The target is a FimD/PapC C-terminal domain-containing protein from Providencia.

Target sequence: MVLVHFPVKRGKRSFFTIRLADGKLAPFGALASLVTEKGELTSNDINVGIINDMGQVYLSGLEPSGTIKLKWGAKQSQQCEFQYQLLETDLNQGFYHVPVICQRKEAL

Starting nanobody sequence, numbered sequentially along the chain: QVQLQESGGGLVQAGGSLRLSCAASGSLFSNYGMGWYRQAPGKQREFVAISTTQIIQYAGSVKGRFTISRDNAKNTVYLQMNSLEPEDTAVYYCNVHDGTGTYWGQGTQVTVSA

The predicted pose of the binder on its target:
Amino acid sequence: MVLVHFPVKRGKRSFFTIRLADGKLAPFGALASLVTEKGELTSNDINVGIINDMGQVYLSGLEPSGTIKLKWGAKQSQQCEFQYQLLETDLNQGFYHVPVICQRKEAL
Amino acid sequence: QVQLQESGGGLVQAGGSLRLSCAASGSLFSNYGMGWYRQAPGKQREFVAISTTQIIQYAGSVKGRFTISRDNAKNTVYLQMNSLEPEDTAVYYCNVHDGTGTYWGQGTQVTVSA
Repeated sequence: MVLVHFPVKRGKRSFFTIRLADGKLAPFGALASLVTEKGELTSNDINVGIINDMGQVYLSGLEPSGTIKLKWGAKQSQQCEFQYQLLETDLNQGFYHVPVICQRKEAL
Repeated sequence: QVQLQESGGGLVQAGGSLRLSCAASGSLFSNYGMGWYRQAPGKQREFVAISTTQIIQYAGSVKGRFTISRDNAKNTVYLQMNSLEPEDTAVYYCNVHDGTGTYWGQGTQVTVSA
């Protein structure tokens, strides 16, 4: 008997602690979104999160590697990206999170 | 509280190489990032490289020339800087990114002469 009857995204999950290129925490309330292969922001709710007051966000439905975009305004200085690569065992540590640096897109 | 000890800065000619080291001591989360920032005179501090237990990231301006590595047993991070250019002249700061905490070294001067 096959139990699966609809497409289920079995993506990876991660907490990220995000700092900007100057070393400051990512802004409270910034929107973090998975970027599609076309460079567009995902509309999938599980691939979107809000940065808390400690620069942290929980994202799920992630591929083992990809790009996350942060946005907290319309200006280019209010947006940044980071690439991630999750090792298979890293998400099993429970209490830990992935520290990352979010950088402005230099290629424009 | 975390204490950082940097070494390896100096004067080098363009095209040359340097290796920076930074050892961390004190209490850390088991999943922390160690890395490097730099600040040239009259400029804002900028990210160079970071290594965590999961990922490595570089600033675009150093990718391909600099290599970060770490020894987790010693809580030590290294920055191998190759093909140095005068634009790499800066004070290089070791940085530890530990959950919500961030810790900075005192900095080490790197000067790249033409």

All structures and effects on binding described here are computed by a model, not measured.

## Step 1

Ser30→Val + Gly33→Leu enlarges two CDR1 residues that only graze the target's Tyr96 and Pro99, respectively. Predicted affinity is far lower than for the starting design, which is kept. The model cannot place the variant reliably. Leucine may not fit where glycine sat, but the two mutations are not separated.

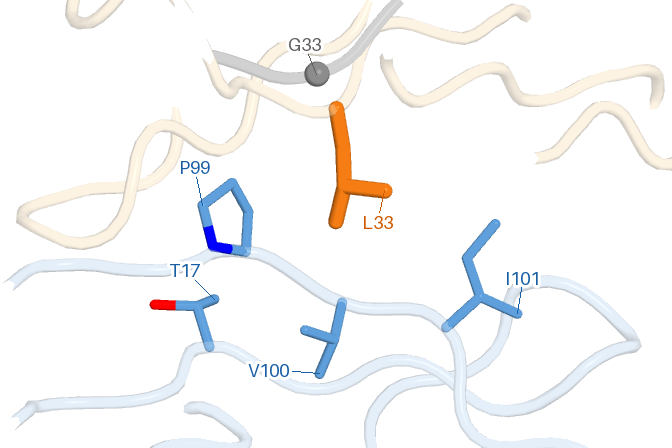
Gly33→Leu near target Thr17, Pro99, Val100 and Ile101, with the old side chain gray, the new one orange and target residues blue. In every panel, a dashed line is a polar contact in that particular model; the text follows the consensus of the predictions, so the two can differ.

## Step 2

Thr53→Arg + His97→Glu adds charges to CDR2 and CDR3. Thr53 brushes target Leu87, while binder His97 hydrogen-bonds to the backbone of target Thr17 and packs against Thr17, Arg19 and Pro99. By the model, the variant is less likely to bind, and it is dropped. Arg53 forms a salt bridge with target Asp90, and Glu97 forms one with target Arg19. However, the Thr17 bond disappears, as do hydrogen bonds from binder Arg45 and Gly99, and these losses may outweigh the ion pairs.

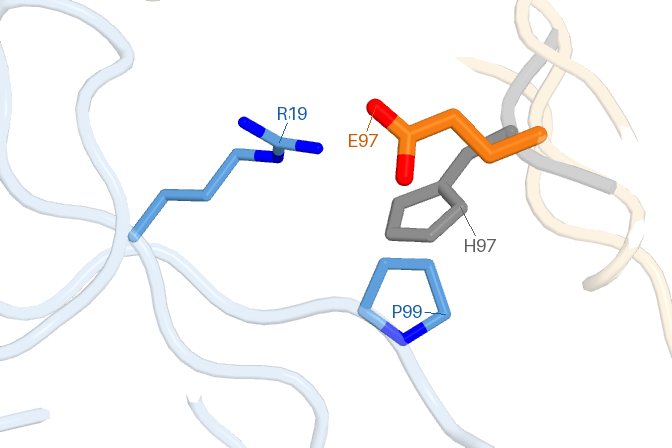
His97→Glu with target Arg19 and Pro99, the old binder overlaid on the new pose.

## Step 3

In Tyr58→Ser + Gly101→Gln, the CDR2 tyrosine bonds through its backbone to target Gln103, and the CDR3 glycine lies at the edge of target Arg19. Predicted affinity falls sharply, so the starting design stays. No dependable pose emerges. Serine could make the same backbone bond, so the cost may lie in losing the ring or the glycine's flexibility.

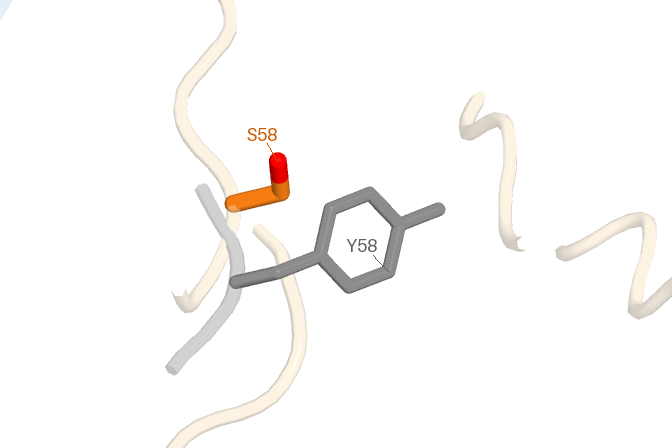
Tyr58→Ser, with no target residue near enough to be drawn.

## Step 4

Tyr32→Ile + Thr102→Arg replaces a CDR1 residue that skims target Pro99 and a CDR3 residue packed against target Arg19. The pair lowers predicted affinity and is discarded. Ile32 gains packing on target Tyr96 and Pro99, but Arg102 brings a positive charge close to Arg19. Repulsion may contribute, along with the loss of hydrogen bonds from binder Asn31 and Arg45.

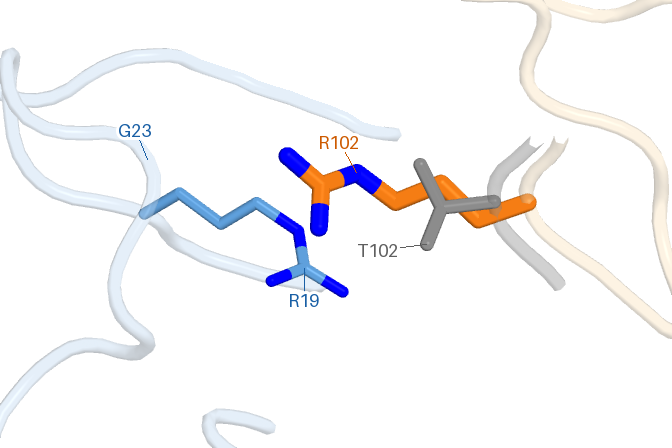
Thr102→Arg with target Arg19 and Gly23, the old binder overlaid on the new pose.

## Step 5

Asn31→Asp + Thr53→Arg alters CDR1 and CDR2. Asn31 rests on target Tyr96 and bonds to the backbone of target His97, and Thr53 has only its light contact with target Leu87. The model finds this variant far more likely to bind, making it the best design so far. Arg53 again pairs with target Asp90, to which binder Gln54 now also hydrogen-bonds, while Asp31 makes little contact. Engaging Asp90 plausibly helps, although Arg53 was also present in step 2 and neither mutation is tested alone.

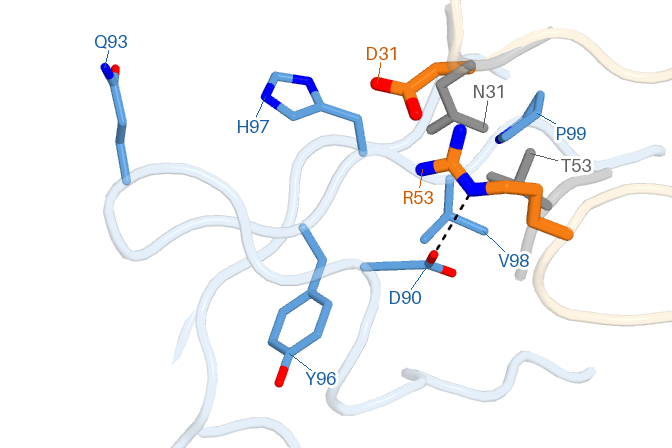
Asn31→Asp + Thr53→Arg with target Asp90, Tyr96, His97 and Pro99.

## Step 6

The mutations are Asp31→Gly + Thr52→Val + Gln57→Asn. Asp31 grazes target His97 and Pro99. In CDR2, Thr52 packs on Pro99, and Gln57 lies against target Ile101 and bonds to its backbone. Predicted affinity is much lower, and the step 5 design is retained. The variant has no well-defined pose. The shorter asparagine may fail to reach Ile101, though any of the three changes could be responsible.

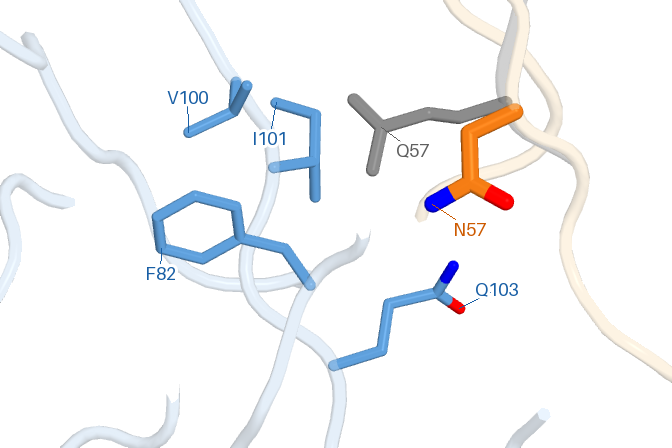
Gln57→Asn overlaid on the earlier design's pose, with target Phe82, Val100, Ile101 and Gln103.

## Step 7

Ile55→Gln + Thr100→Pro changes a CDR2 residue packed on target Gln83 and a CDR3 residue packed on target Met54. Predicted affinity is higher, and both mutations are carried forward. Gln55 hydrogen-bonds to the Gln83 backbone, which an isoleucine side chain cannot do. Pro100 keeps the Met54 contact, and the backbones of binder Gly99, Pro100 and Gly101 now all bond to target Arg19. Proline may hold the loop in a shape that presents its carbonyls to the arginine, although its share of the gain is unknown.

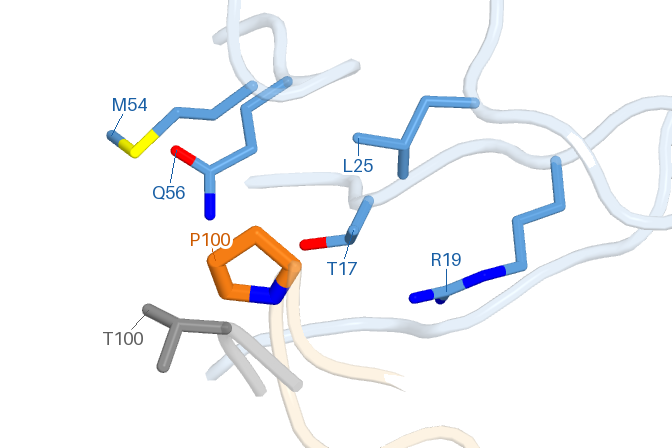
Thr100→Pro with target Thr17, Arg19, Leu25 and Met54.

## Step 8

Asp31→Ser + Thr52→Val + Pro100→Arg spans all three CDRs. In the best design so far, Asp31 contacts target Tyr96 and the backbone of target His97, Thr52 sits on target Pro99, and Pro100 engages target Arg19 and Met54. The variant is much less likely to bind, by the model, and is set aside. Its placement is uncertain. Arg100 could both loosen the loop and repel Arg19, and Val52 is shared with step 6, so the threonine hydroxyl may matter too.

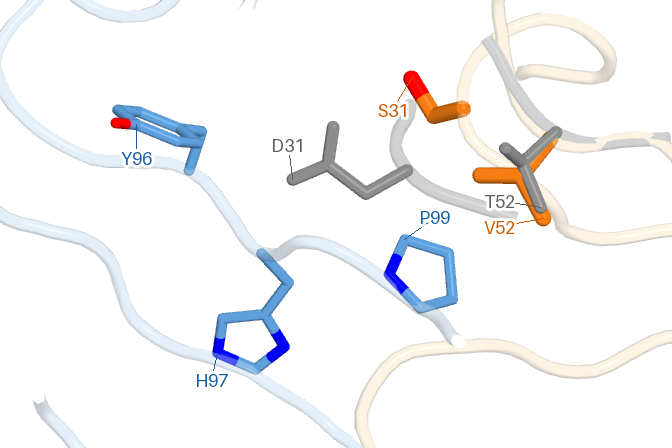
Asp31→Ser + Thr52→Val overlaid on the earlier design's pose, with target Tyr96, His97 and Pro99.

## Step 9

With Thr52→Asp + Ala59→Ser, CDR2 changes at its contact with target Pro99 and at a marginal contact with target Gln103 and Ala107. A large drop in predicted affinity leaves the step 7 design in place. Both new residues keep those contacts, and only the packing of binder Gln57 on target Ile101 is lost, which hardly explains the drop. A carboxylate against the nonpolar proline ring may be costly.

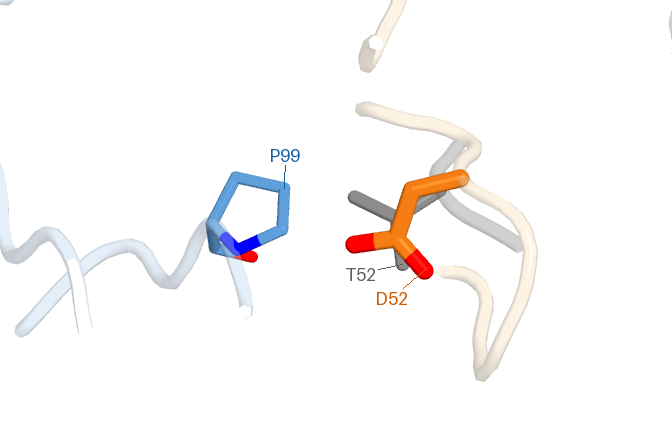
Thr52→Asp with target Pro99.

## Step 10

This step combines Ala59→Tyr + His97→Gln + Pro100→Asn. Ala59 is just within reach of target Gln103 and Ala107. Binder His97 bonds to target Arg19 and packs on it and Pro99, while Pro100 contacts Arg19 and target Met54. Predicted affinity is lower, and none is kept. Tyr59 packs on Ala107 and Gln97 on Arg19, but Asn100 has no lasting contact. Both flanking glycines lose their Arg19 bonds, consistent with proline organizing this loop.

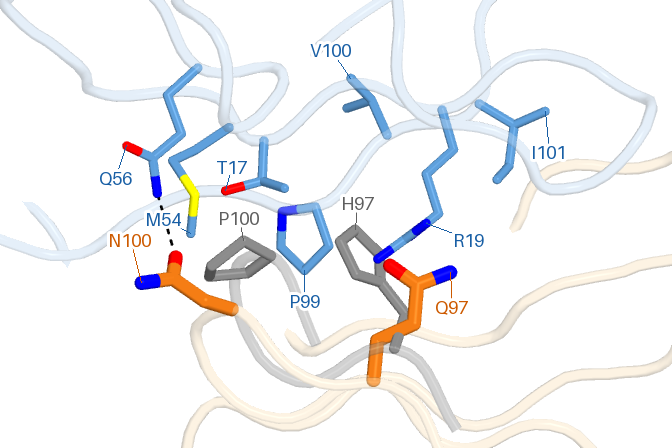
His97→Gln + Pro100→Asn with target Thr17, Arg19, Met54 and Pro99.

## Step 11

Gly101→Glu + Thr102→Tyr enlarges two CDR3 residues, the first bonded through its backbone to target Arg19 and the second barely reaching it. By the model, binding becomes less likely, and the pair is dropped. Tyr102 packs on target Arg19 and Gly23, but Glu101 forms no salt bridge. The Arg19 hydrogen bonds from binder positions 97, 99 and 101 all vanish, suggesting that the added bulk disturbs the loop.

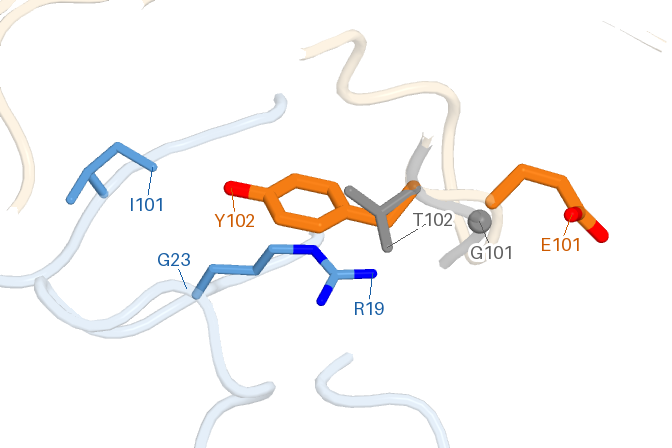
Gly101→Glu + Thr102→Tyr with target Arg19, Gly23 and Ile101.

## Step 12

The next set is Gln54→Tyr + His97→Val + Thr102→Ser. Gln54, in CDR2, packs on target Leu87 and Val98 and bonds to target Asp90. Binder His97 contacts target Arg19 and Pro99, and Thr102 grazes Arg19. The variant is more likely to bind, by the model, and becomes the best design so far. Tyr54 gives up the Asp90 bond but spreads across target Leu87, Tyr96, His97, Val98 and Pro99. Val97 still packs on Arg19, and Ser102 stays peripheral. An aromatic ring covering this largely nonpolar patch is a plausible, though not isolated, source of the gain.

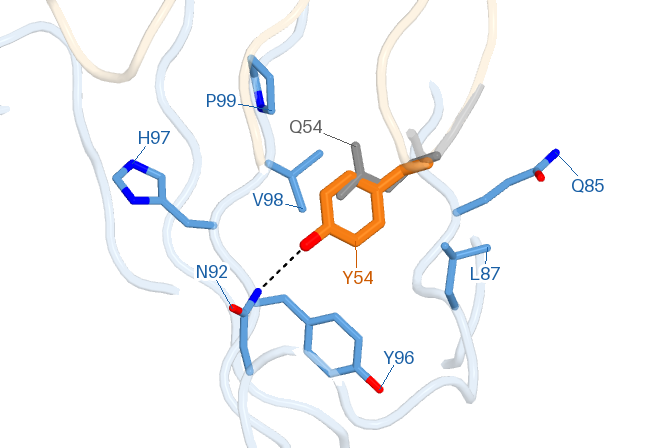
Gln54→Tyr with target Leu87, Tyr96, His97, Val98 and Pro99.

## Step 13

Tyr54→Lys + Tyr58→Phe replaces the ring on that patch and the residue whose backbone bonds to target Gln103. Predicted affinity declines, so both tyrosines stay. Phe58 preserves the backbone bond. Lys54 gains a salt bridge with target Asp90 but no longer covers target His97 or Pro99, suggesting that broad packing is worth more here than an ion pair.

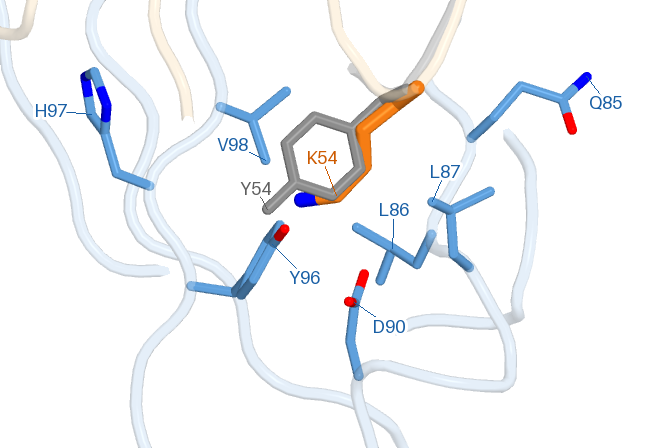
Tyr54→Lys with target Leu87, Asp90, Tyr96, His97 and Val98.

## Step 14

Asp31→Met + Gln55→Asp + Gly99→Leu changes one residue per CDR. Asp31 brushes target His97 and Pro99. Gln55 bonds to the backbones of target Gln83 and Gln85 and packs on Tyr84, and Gly99 bonds through its backbone to target Arg19. The model rates binding far less likely, and the step 12 design stands. No convincing pose is found. Aspartate is shorter than glutamine and cannot donate hydrogen bonds, and leucine may crowd CDR3.

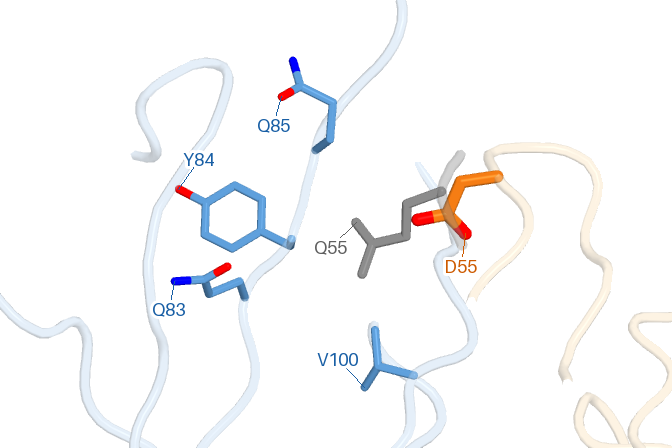
Gln55→Asp with target Gln83, Tyr84, Gln85 and Val100.

## Step 15

Pro100→Thr + Ser102→Thr restores two starting CDR3 residues. Pro100 contacts target Arg19 and Met54, whereas Ser102 scarcely meets Arg19. Predicted affinity is far lower, and the reversion is not adopted. The model settles on no pose, although earlier designs accommodated both threonines. The loop may depend more on proline now that binder His97 is gone.

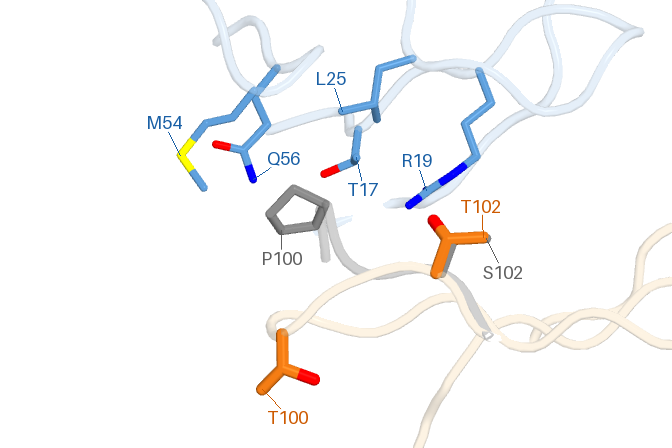
Pro100→Thr + Ser102→Thr overlaid on the earlier design's pose, with target Thr17, Arg19, Leu25 and Met54.

## Step 16

In Gln55→Leu + Val97→Glu, the glutamine bonds to the backbones of target Gln83 and Gln85, and the valine packs on target Arg19. This variant is much less likely to bind, by the model, and is discarded. Leu55 packs on target Tyr84 but loses both bonds. Glu97 forms a salt bridge with Arg19, while binder Gly99 and Gly101 lose their bonds to it. As in step 2, the ion pair apparently fails to repay the lost hydrogen bonds.

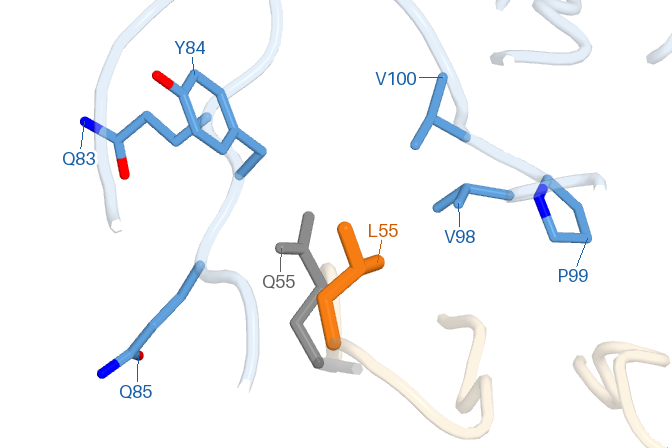
Gln55→Leu with target Gln83, Tyr84, Gln85 and Val100.

## Step 17

Asp31→Phe + Gly99→Ala enlarges a residue grazing target His97 and Pro99 and one whose backbone bonds to target Arg19. Predicted affinity drops steeply, and neither mutation is kept. Ala99 retains its bond, Phe31 finds no stable contact, and binder Gly60 loses a backbone bond to target Ala107. These changes do not readily explain so large an effect.

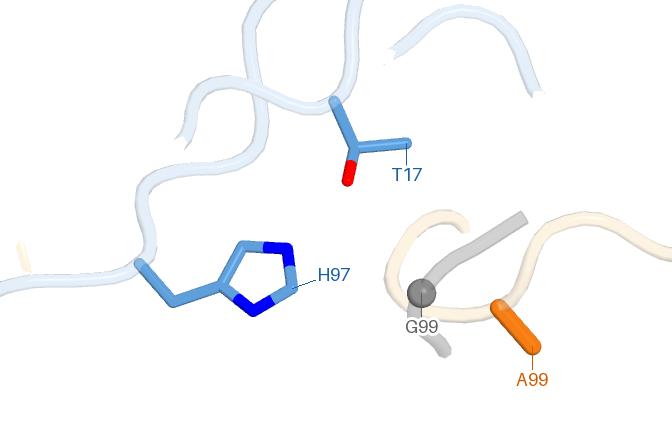
Gly99→Ala with target Thr17 and His97.

## Final design and target preferences

The best design overall comes from step 12 and carries Asn31→Asp + Thr53→Arg + Gln54→Tyr + Ile55→Gln + His97→Val + Thr100→Pro + Thr102→Ser. Its interface is modelled with confidence, and its predicted affinity is far above that of the starting design.

Final sequence: QVQLQESGGGLVQAGGSLRLSCAASGSLFSDYGMGWYRQAPGKQREFVAISTRYQIQYAGSVKGRFTISRDNAKNTVYLQMNSLEPEDTAVYYCNVVDGPGSYWGQGTQVTVSA

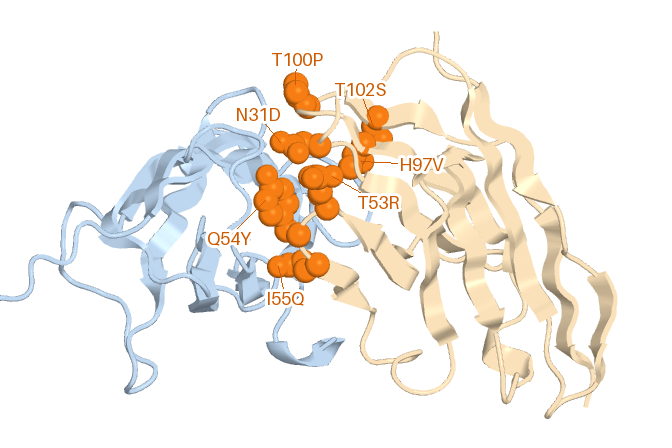
The final complex, with the target pale blue, the binder pale orange and side chains that differ from the start as orange spheres.

Because mutations were always combined, preferences at single positions are inferences. In CDR2, the predictions favor an aromatic residue at 54 over target Leu87 and Tyr96 to Pro99, and a glutamine at 55 to bond with the Gln83 and Gln85 backbones. They also favor keeping Thr52 on target Pro99 and Gln57 on target Ile101. Asp31 and Arg53 together brought a large predicted gain, although neither is among the main final contacts.

In CDR3, the predictions favor meeting target Arg19 with the backbone of Gly99, Pro100 and Gly101, with the proline on target Met54 and valine at 97 packed alongside the arginine. The framework contacts were never mutated: binder Tyr37, Arg45 and Phe47 meet target Ala21 to Gly23, Phe47 also packs on target Ile101 and Gln103, and binder Gly60 bonds to target Ala107.

The predictions argue against replacing Thr52 or Pro100, enlarging the glycines at 33, 99 and 101, and placing positive charge beside target Arg19. They also disfavor adding salt bridges at the expense of backbone hydrogen bonds or broad packing.